# Substitutions in a nanobody against an anti-sigma factor antagonist

The surface this nanobody covers has three parts: a strand at the target's N-terminus, a loop bearing a valine and a phenylalanine, and the helix that follows that loop. The target is an anti-sigma factor antagonist from Micrococcales. Nothing here is measured; every structure and outcome is a computed prediction.

Target sequence: MNLDVSTREVGDVTVVAIAGEVDVFSAPALRDEMNRVIAEGRTRLVADLTDVPFLDSTGLGVLVGRLKAVRQQQGELRLVIASDRLLRNFSITGLDKVFRIYPTADKALADLS

Starting nanobody: QVQLQESGGGLVQAGGSLRLSCAASGNISSNDVSGWYRQAPGKEREFVASIDSDDSTVYADSVKGRFTISRDNAKNTVYLQMNSLKPEDTAVYYCAVGVRSRSPPYSFTVYWGQGTQVTVSS

This is the structural model for those sequences.
């Protein structure tokens, strides 16, 4: 399960594009990359999961932890999820009520502007 | 590139023990994550154990208390000590190393060994 994390800036919002599988093995790498972004002072975040075919409970925990981290700095973390499989994972855990989830990055960015 | 060679598999009676080794070579970093996965016939590959660069470990619930992952960084070798083996532990065991890139674009690339068969008879 390879994982790629890249960033792009849209105004004061950082889009964190994630591609690949997030499981117990790769989740620490995702956490570390998001921590790096937050440490650089970028706390208005969109995590784009469009290219994430699999996200287990460890990966969900990373996202929750990063939401808490940015909220402590008066920031926010929104998600882009297009996959029905991932949406079901969030629904089953109740995390669809914790995160603001958008079908596209453009919609997430429009709501933040 | 990272190359991985597993060893230590074989046939063992239920209740017995085996120790798997995974020797790594190539572009290895102290920041790598090492771990073990297994795949039984007709099943998806599943996580067994991992050890991160800070020596923090994670185990699948099915192996907690019976399996221990460890690392010898001087030898670039990861071990899986498997005690109290059960027939349901029968699988091909794969060593995995996740390599974090050091610069943008940041990536996590997983390298796999060829696998070693573990068979636990009742």
């Amino acid at each position: 399960m390879n994982l790629d994390v890249s960033t792009r800036e849209v105004g004061d919002v950082t889009v964190v594009a994630i591609a690949g599988e997030v499981d117990v093995f790769s989740a620490p790498a995702l956490r570390d990359e998001m921590n790096r972004v937050i440490a650089e002072g970028r706390t208005r975040l969109v995590a784009d999961l469009t290219d994430v075919p699999f996200l287990d409970s460890t990966g969900l925990g990373v996202l929750v932890g990063r939401l808490k981290a940015v909220r402590q700095q008066q920031g926010e973390l929104r998600l882009v999820i297009a996959s029905d499989r991932l949406l079901r994972n969030f629904s089953i855990t109740g995390l669809d009520k914790v995160f603001r989830i958008y079908p596209t990055a453009d919609k997430a960015l429009a709501d933040l502007s | 590139q990272v190359q991985l060679q597993e060893s230590g598999g074989g046939l063992v009676q239920a209740g017995g023990s085996l120790r798997l080794s995974c020797a790594a070579s190539g572009n290895i970093s102290s920041n790598d994550v090492s771990g073990w996965y297994r795949q039984a016939p007709g099943k998806e590959r599943e996580f067994v154990a991992s050890i991160d660069s800070d020596d923090s470990t994670v185990y699948a619930d099915s192996v907690k208390g019976r399996f221990t992952i460890s690392r010898d960084n001087a030898k670039n070798t990861v071990y899986l000590q498997m005690n109290s083996l059960k027939p349901e532990d029968t699988a091909v065991y794969y060593c995995a190393v996740g390599v974090r890139s050091r610069s943008p674009p940041y990536s996590f690339t997983v390298y796999w060994g060829q696998g070693t068969q573990v068979t636990v008879s009742s």

Numbering is sequential along each chain and follows no antibody scheme.

In the starting model, binder Val33, Tyr37, Ser50, Ala96, Phe108 and Val110 surround target Phe25, while binder Phe47 and Val58 rest against target Val24. The binder's third binding loop, CDR3, pairs its backbone with target Leu3 and Val5, and its Arg100 forms a salt bridge with target Asp32. Each round alters the parent, meaning the best binder so far, and is compared with it.

## Round 1: p.Asp55Gly

Problem: Would the p.Asp55Gly variant outcompete the parent for the target?

Solution: Plausibly not; they are predicted to be evenly matched. Neither aspartate nor glycine at this CDR2 position makes lasting contact, which may explain the tie. Elsewhere, binder Asp52 gains a salt bridge to target Arg31 and binder Arg100 meets target Ala29, without evident benefit. The parent stays.

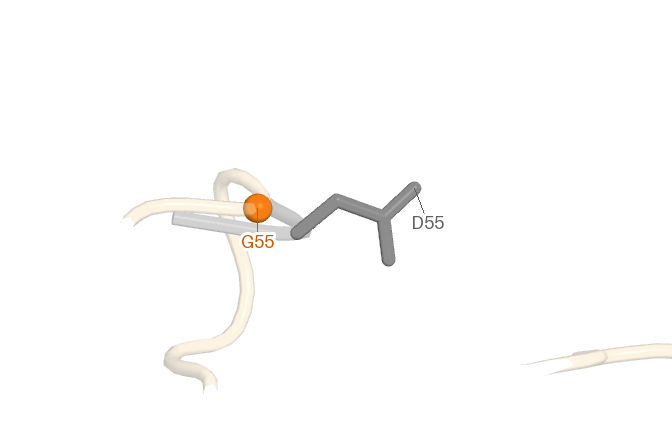
The p.Asp55Gly site, with the old side chain gray and the new one orange; target residues, blue in close-ups, are too distant to appear. These views use one predicted model apiece and draw its polar contacts as dashes; the discussion ignores those that don't recur across predictions.

## Round 2: p.Tyr106Lys

Problem: How would you characterise the effect of p.Tyr106Lys on binding?

Solution: Neutral: predicted binding is about the same. In CDR3, lysine keeps the backbone hydrogen bond to target Val5 and the packing on target Glu33, but loses tyrosine's contact with target Arg36. Despite their opposite charges, lysine and the glutamate form no salt bridge. The substitution is not kept.

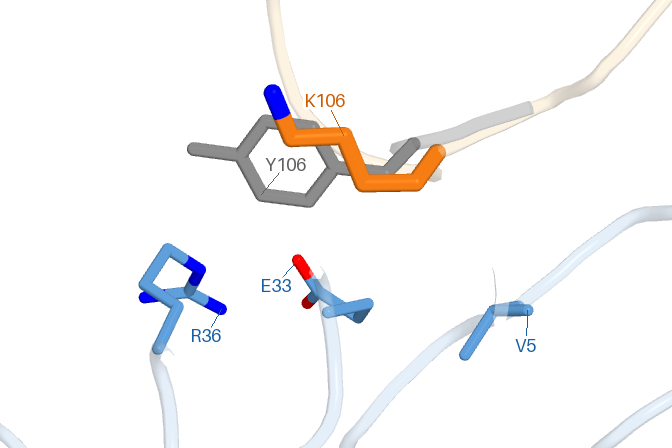
The p.Tyr106Lys substitution beside target Val5, Glu33 and Arg36.

## Round 3: p.Tyr106Thr

Problem: What happens to binding when the binder carries p.Tyr106Thr?

Solution: Binding is predicted to improve. Threonine also keeps the backbone bond to target Val5 and gives up target Arg36, but it hydrogen-bonds to target Glu33, where tyrosine only packed. That bond may explain the gain, helped by threonine's preference for strand conformations. Binder Arg100 also settles against target Ala29. This variant becomes the parent.

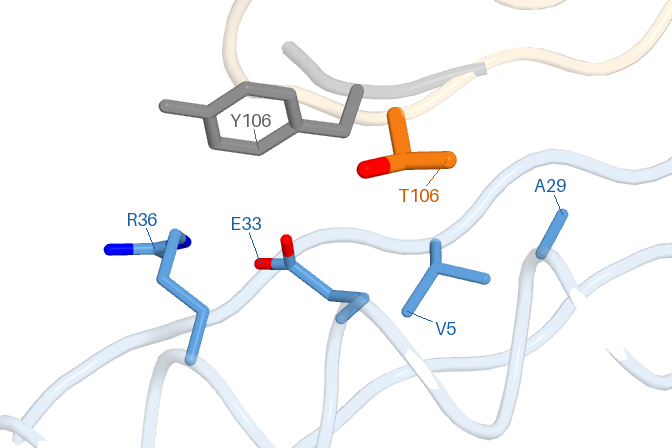
The p.Tyr106Thr substitution with target Val5, Ala29, Glu33 and Arg36.

## Round 4: p.Gly35Phe

Problem: Does p.Gly35Phe disrupt the binder's association with the target?

Solution: Yes, modelled association is severely disrupted. Gly35, in the binder's CDR1, only grazes target Phe25, and with phenylalanine there the binder cannot be placed reliably. Glycine's lack of a side chain probably leaves room that the target's ring needs. The parent stays.

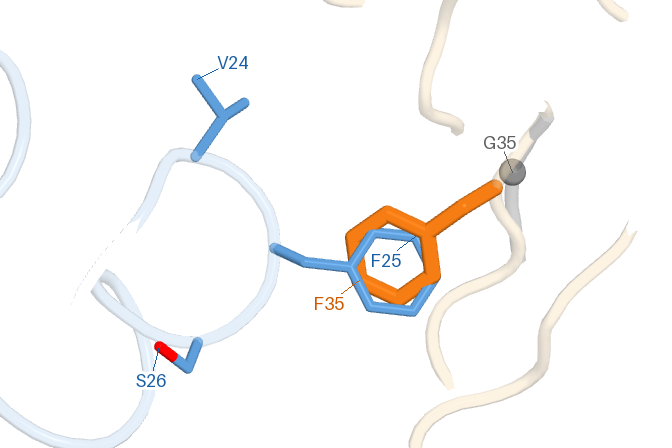
The p.Gly35Phe variant laid onto the parent's pose, with target Val24, Phe25 and Ser26.

## Round 5: p.Arg100Ser

Problem: Is binding preserved in the p.Arg100Ser variant?

Solution: No, predicted binding is reduced. Binder Arg100 lies against target Ala29 and pairs its charge with target Asp32, whereas the short, neutral serine holds neither. The binder shifts: its Tyr37 trades target Asp23 and Phe25 for Val24 and Asp56, and its Ser50 leaves target Phe25. The arginine seems to help set the orientation, and it is retained.

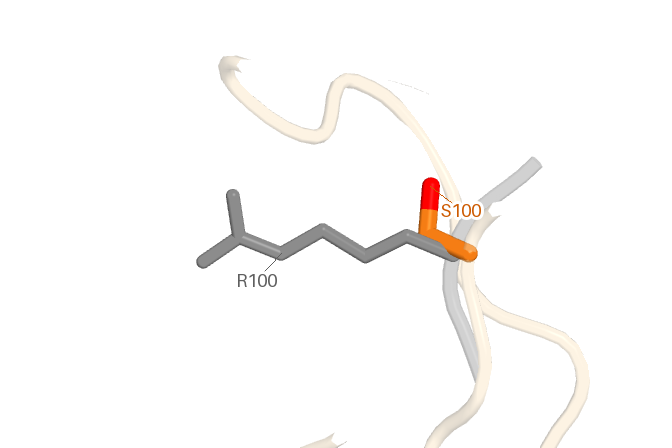
The p.Arg100Ser site, with the parent laid onto the new pose and no target residue near enough to draw.

## Round 6: p.Asp52Tyr/p.Phe108Leu

Problem: Does the p.Asp52Tyr/p.Phe108Leu variant hold on to the target more tightly?

Solution: Seemingly yes; its predicted grip tightens. In CDR2, Asp52 hardly reaches target Pro28, whereas tyrosine packs against it and hydrogen-bonds to the backbone of target Val24. In CDR3, Leu108 keeps the backbone bond to target Leu3 and the contact with Ser26, but loses phenylalanine's packing on target Leu3, Phe25 and Ala29. Binder Thr106 and Ser107 gain contacts with target Ala29 and Asp4, respectively.

Aromatic rings often sit well against proline, but neither substitution is tested alone, so neither can claim the credit. Both join Thr106 in the new parent.

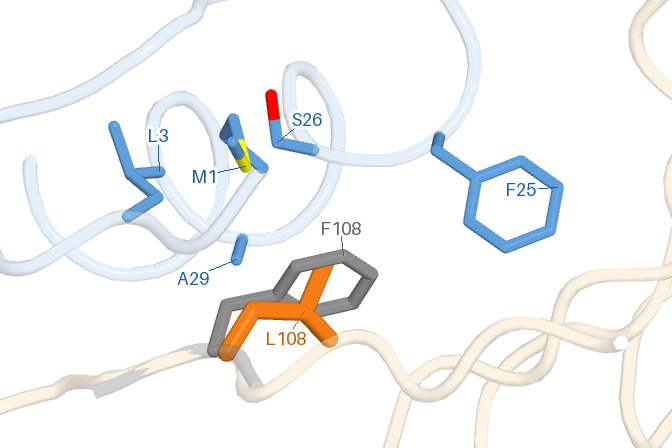
The p.Phe108Leu substitution with target Met1, Leu3, Phe25, Ser26 and Ala29.

## Round 7: p.Leu108Asn

Problem: Would the p.Leu108Asn variant outcompete the parent?

Solution: No, it is predicted to lose by a wide margin. Binder Leu108 lies between target Leu3 and Ser26, and asparagine yields no trustworthy complex. The two side chains are similar in size, so the likely cost is putting a polar amide in largely nonpolar surroundings. Leucine stays.

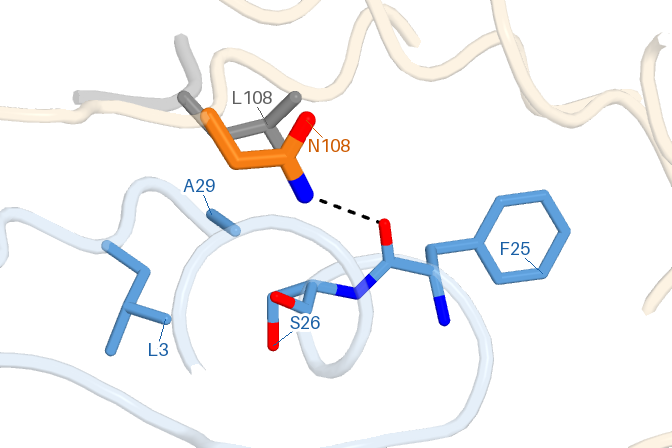
The p.Leu108Asn substitution among target Leu3, Phe25, Ser26 and Ala29.

## Round 8: p.Gly35Phe/p.Tyr52Val

Problem: How would you characterise the effect of p.Gly35Phe/p.Tyr52Val?

Solution: Unfavourable: computed binding suffers greatly. The binder adopts a different pose, with its Phe35 against target Leu95. Its Val52 makes none of tyrosine's contacts with target Val24 and Pro28. Round 4 suggests that Phe35 could be enough to cause the loss, leaving valine's share unknown. Neither is kept.

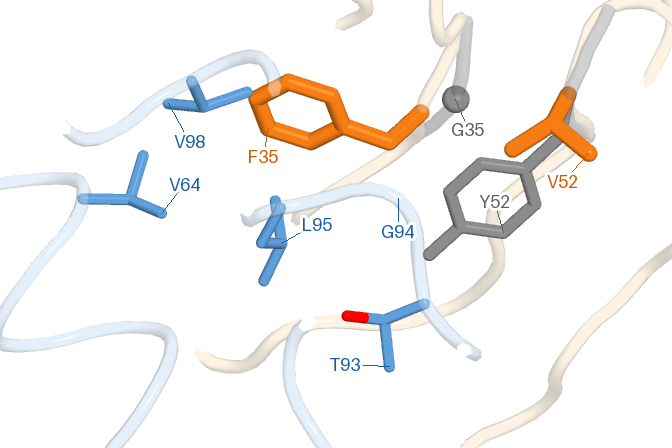
The p.Gly35Phe/p.Tyr52Val sites, with the parent laid onto the new pose near target Val64, Thr93, Gly94, Leu95 and Val98.

## Round 9: p.Ser50Arg/p.Thr106Ala

Problem: What happens to binding when the binder carries p.Ser50Arg/p.Thr106Ala?

Solution: Binding is expected to deteriorate sharply, and no dependable pose emerges. Arginine brings bulk and charge to where CDR2's Ser50 meets target Phe25, while alanine removes the hydroxyl that bonds to target Glu33. Either could hurt, and this round cannot separate them. The parent stays.

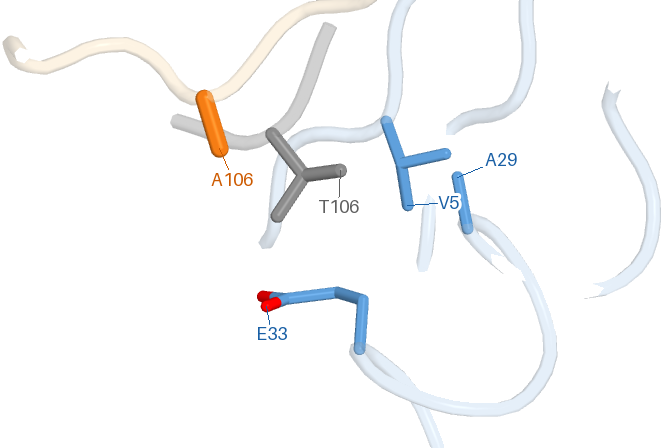
The p.Thr106Ala substitution laid onto the parent's pose, with target Val5, Ala29 and Glu33.

## Round 10: p.Ser50Arg

Problem: Does p.Ser50Arg alone disrupt association?

Solution: Yes, predicted association is badly disrupted, again without a convincing pose. A long, charged side chain probably cannot fit where serine touches target Phe25. This substitution is sufficient for a loss like that in round 9, so the effect of p.Thr106Ala remains unknown. Serine stays.

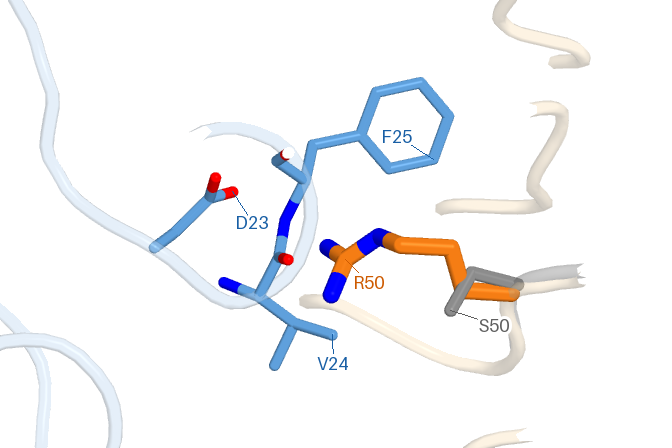
The p.Ser50Arg variant laid onto the parent's pose, with target Asp23, Val24 and Phe25.

## Round 11: p.Gly35Thr

Problem: Is binding preserved in the p.Gly35Thr variant?

Solution: No, modelled binding is greatly reduced, and the binder's placement becomes uncertain. Threonine is much smaller than phenylalanine, yet it too appears to crowd target Phe25. A residue that makes little contact can still matter for the space it leaves. Glycine stays.

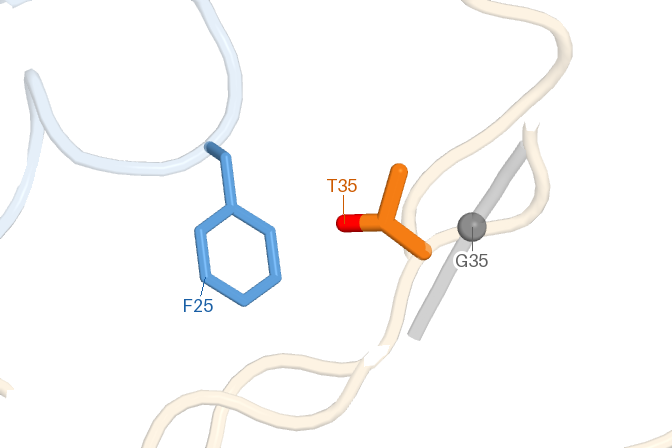
The p.Gly35Thr substitution beside target Phe25.

## Round 12: p.Ala96Arg/p.Pro104Val

Problem: Does the p.Ala96Arg/p.Pro104Val variant hold on more tightly?

Solution: Seemingly not; its predicted grip loosens drastically. In the parent's CDR3, Ala96 rests on target Phe25 and Pro104 brushes target Arg36. The variant has no reliable pose. Arginine may crowd the ring, and losing proline may relax the loop, but their effects cannot be told apart. Both substitutions are dropped.

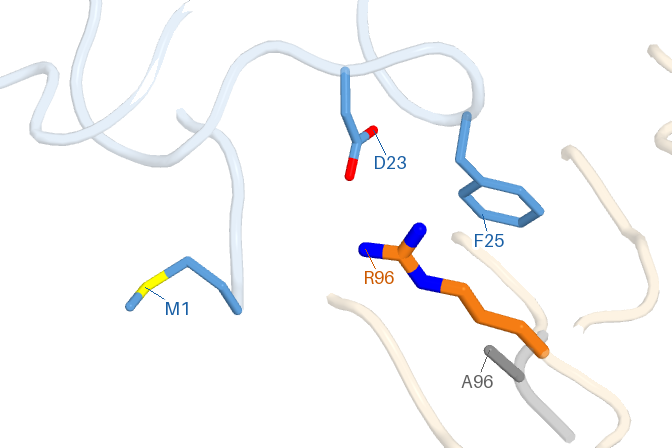
The p.Ala96Arg substitution with target Met1, Asp23 and Phe25.

## Round 13: p.Ser34Ala/p.Pro104Asp

Problem: Would the p.Ser34Ala/p.Pro104Asp variant outcompete the parent?

Solution: No, it is expected to lose heavily, and no credible complex forms in the model. Ser34 in CDR1 only skims target Phe25, as binder Pro104 does target Arg36, so the contacts do not explain the result. Both variants lacking Pro104 fare poorly, but each carries a second substitution. The parent stays.

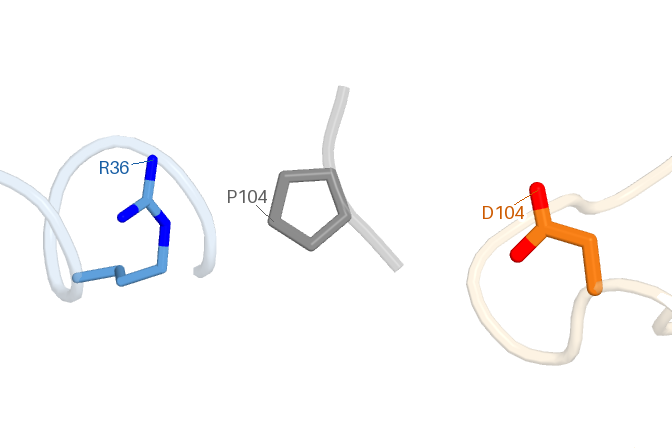
The p.Pro104Asp substitution laid onto the parent's pose, beside target Arg36.

## Round 14: p.Thr106Tyr

Problem: How would you characterise the effect of p.Thr106Tyr?

Solution: Unfavourable: predicted binding suffers greatly. The restored tyrosine keeps the backbone bond to target Val5 and lies against target Glu33 and Arg36, but loses the hydrogen bond to Glu33 and the contact with target Ala29. As in round 3, a compact hydroxyl-bearing residue seems to suit this spot, and the gap is larger in this parent. Threonine stays.

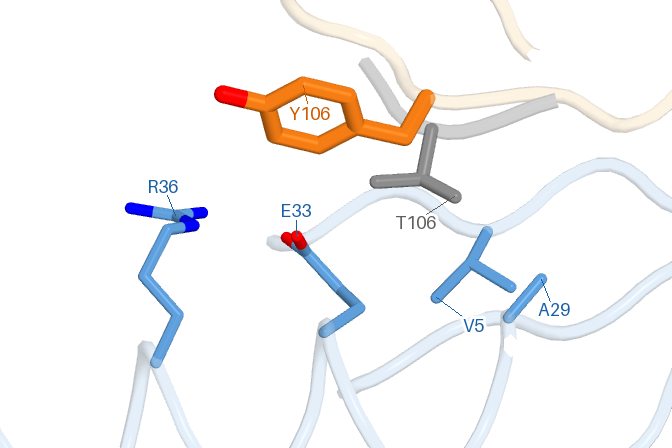
The p.Thr106Tyr substitution with target Val5, Ala29, Glu33 and Arg36.

## Round 15: p.Arg100Lys

Problem: What happens to binding when the binder carries p.Arg100Lys?

Solution: Binding is predicted to deteriorate. Lysine keeps both the salt bridge to target Asp32 and the packing on target Ala29. Binder Thr106 loses target Ala29, while binder Pro105 and Val110 gain target Ser6 and Phe25, respectively. These contacts give no clear explanation, though arginine's flat guanidinium group may engage the carboxylate better. Arginine stays.

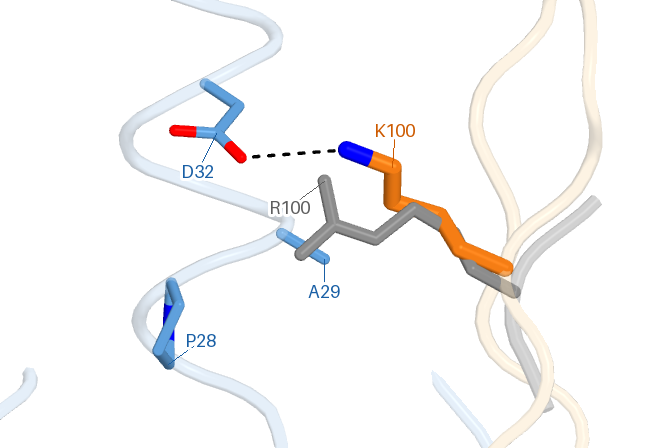
The p.Arg100Lys substitution with target Pro28, Ala29 and Asp32.

## Round 16: p.Val110Gln

Problem: Does p.Val110Gln disrupt association?

Solution: Yes, computed association weakens. Like valine at this CDR3 position, glutamine touches target Met1 and makes a backbone hydrogen bond with target Asn2. It also reaches target Phe25, but an extra contact need not help: a polar amide may be costly beside these nonpolar side chains. Valine stays.

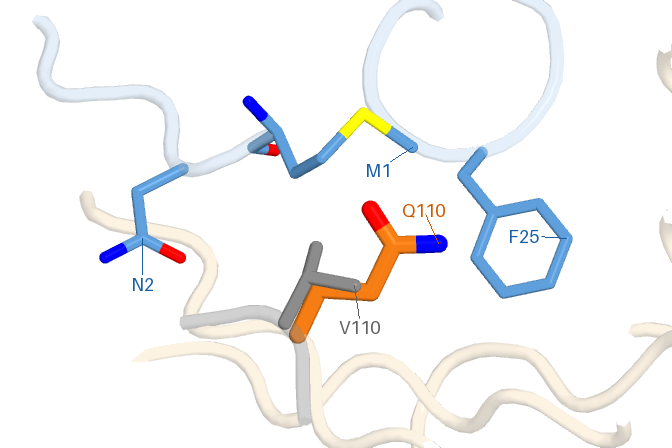
The p.Val110Gln substitution with target Met1, Asn2 and Phe25.

## Round 17: p.Ser34Pro/p.Leu108Glu

Problem: Is binding preserved in the p.Ser34Pro/p.Leu108Glu variant?

Solution: No, predicted binding falls steeply, leaving the pose unresolved. Proline may distort the binder's backbone near target Phe25, and glutamate puts a charge where leucine meets target Ser26. The latter echoes round 7, although neither substitution is isolated here. The parent stays.

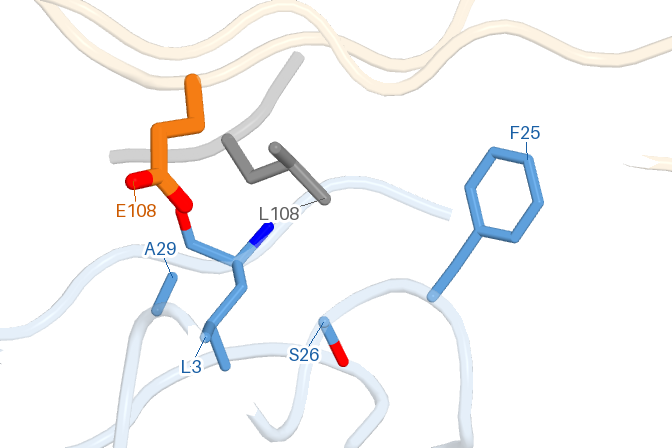
The p.Leu108Glu substitution laid onto the parent's pose, with target Leu3, Phe25, Ser26 and Ala29.

## Round 18: p.Arg100Leu

Problem: Does the p.Arg100Leu variant hold on more tightly?

Solution: Seemingly not; its modelled grip is far looser, with no dependable placement. Leucine cannot replace the salt bridge to target Asp32. It may cost more than serine or lysine because it also sets a nonpolar group beside that charge. Arginine stays.

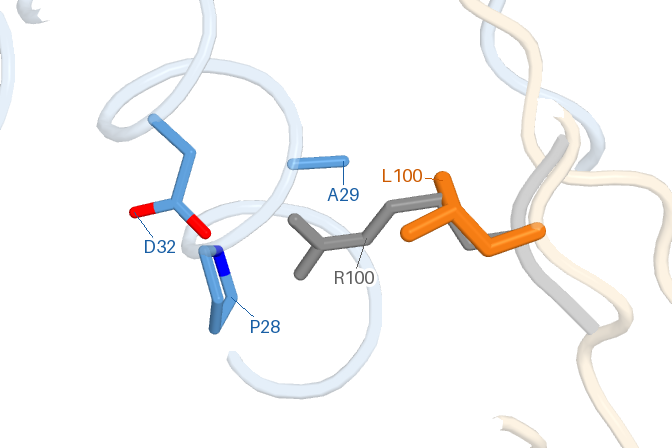
The p.Arg100Leu substitution with target Pro28, Ala29 and Asp32.

## Round 19: p.Thr109Asn/p.Val110Gln

Problem: Would the p.Thr109Asn/p.Val110Gln variant outcompete the parent?

Solution: No, it is predicted to fall far behind, and its pose is uncertain. In the parent, Thr109 lightly touches target Asn2, and Val110 engages target Met1 and Asn2. Replacing both beta-branched residues may destabilise this CDR3 strand. The loss exceeds that from p.Val110Gln alone, suggesting that asparagine adds harm, at least in this combination. Neither is kept.

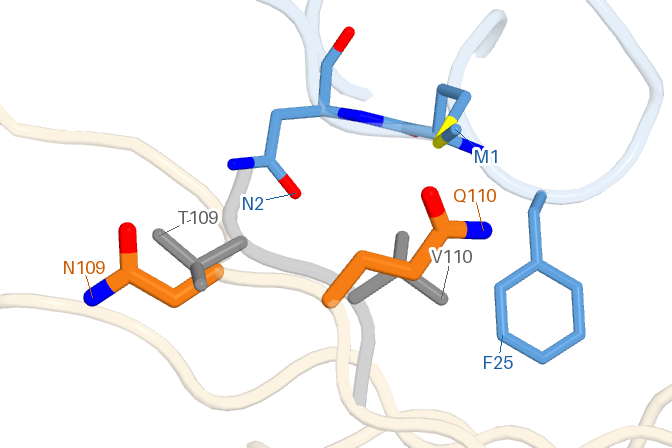
The p.Thr109Asn/p.Val110Gln variant laid onto the parent's pose, with target Met1, Asn2 and Phe25.

## The design carrying p.Asp52Tyr/p.Tyr106Thr/p.Phe108Leu

The best design overall comes from round 6 and is predicted to bind far better than the starting nanobody. Its interface is modelled with confidence and includes a salt bridge from binder framework residue Glu44 to target Arg85.

Final sequence: QVQLQESGGGLVQAGGSLRLSCAASGNISSNDVSGWYRQAPGKEREFVASIYSDDSTVYADSVKGRFTISRDNAKNTVYLQMNSLKPEDTAVYYCAVGVRSRSPPTSLTVYWGQGTQVTVSS

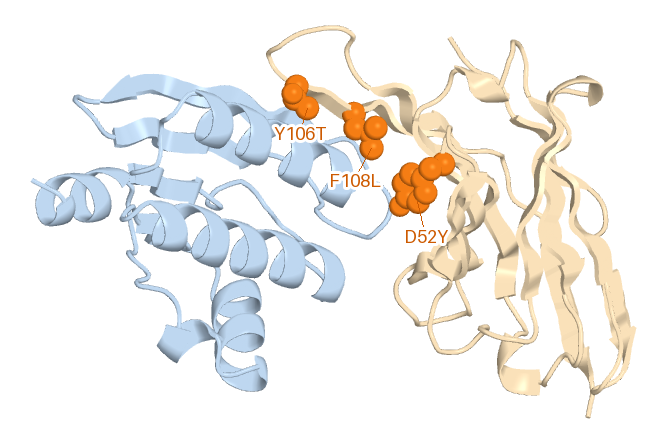
The whole final complex, with the target pale blue, the binder pale orange and the side chains that differ from the start as orange spheres.

## What this target wants from a binder

The predictions favour a pocket with room for target Phe25. Binder Val33, Tyr37, Ser50 and Ala96 line it, and Gly35 appears to keep it open. At its edge, binder Tyr37 hydrogen-bonds to target Asp23, and binder Phe47 and Val58 cover target Val24. Binder Tyr52 adds contacts with target Val24 and Pro28, though its benefit is seen only together with Leu108.

Along the target's N-terminal strand, they favour backbone hydrogen bonds from binder positions 106, 108 and 110, with threonine at 106 to reach target Glu33 and nonpolar side chains at 108 and 110. Opposite target Asp32 on the helix, arginine at binder position 100 does better than every replacement tried, including lysine.

The predictions argue against enlarging binder Gly35, putting arginine at 50, placing polar amides at 108 or 110, and giving up Arg100. Binder positions 34, 96, 104 and 109 also call for caution, although the evidence there comes only from paired substitutions.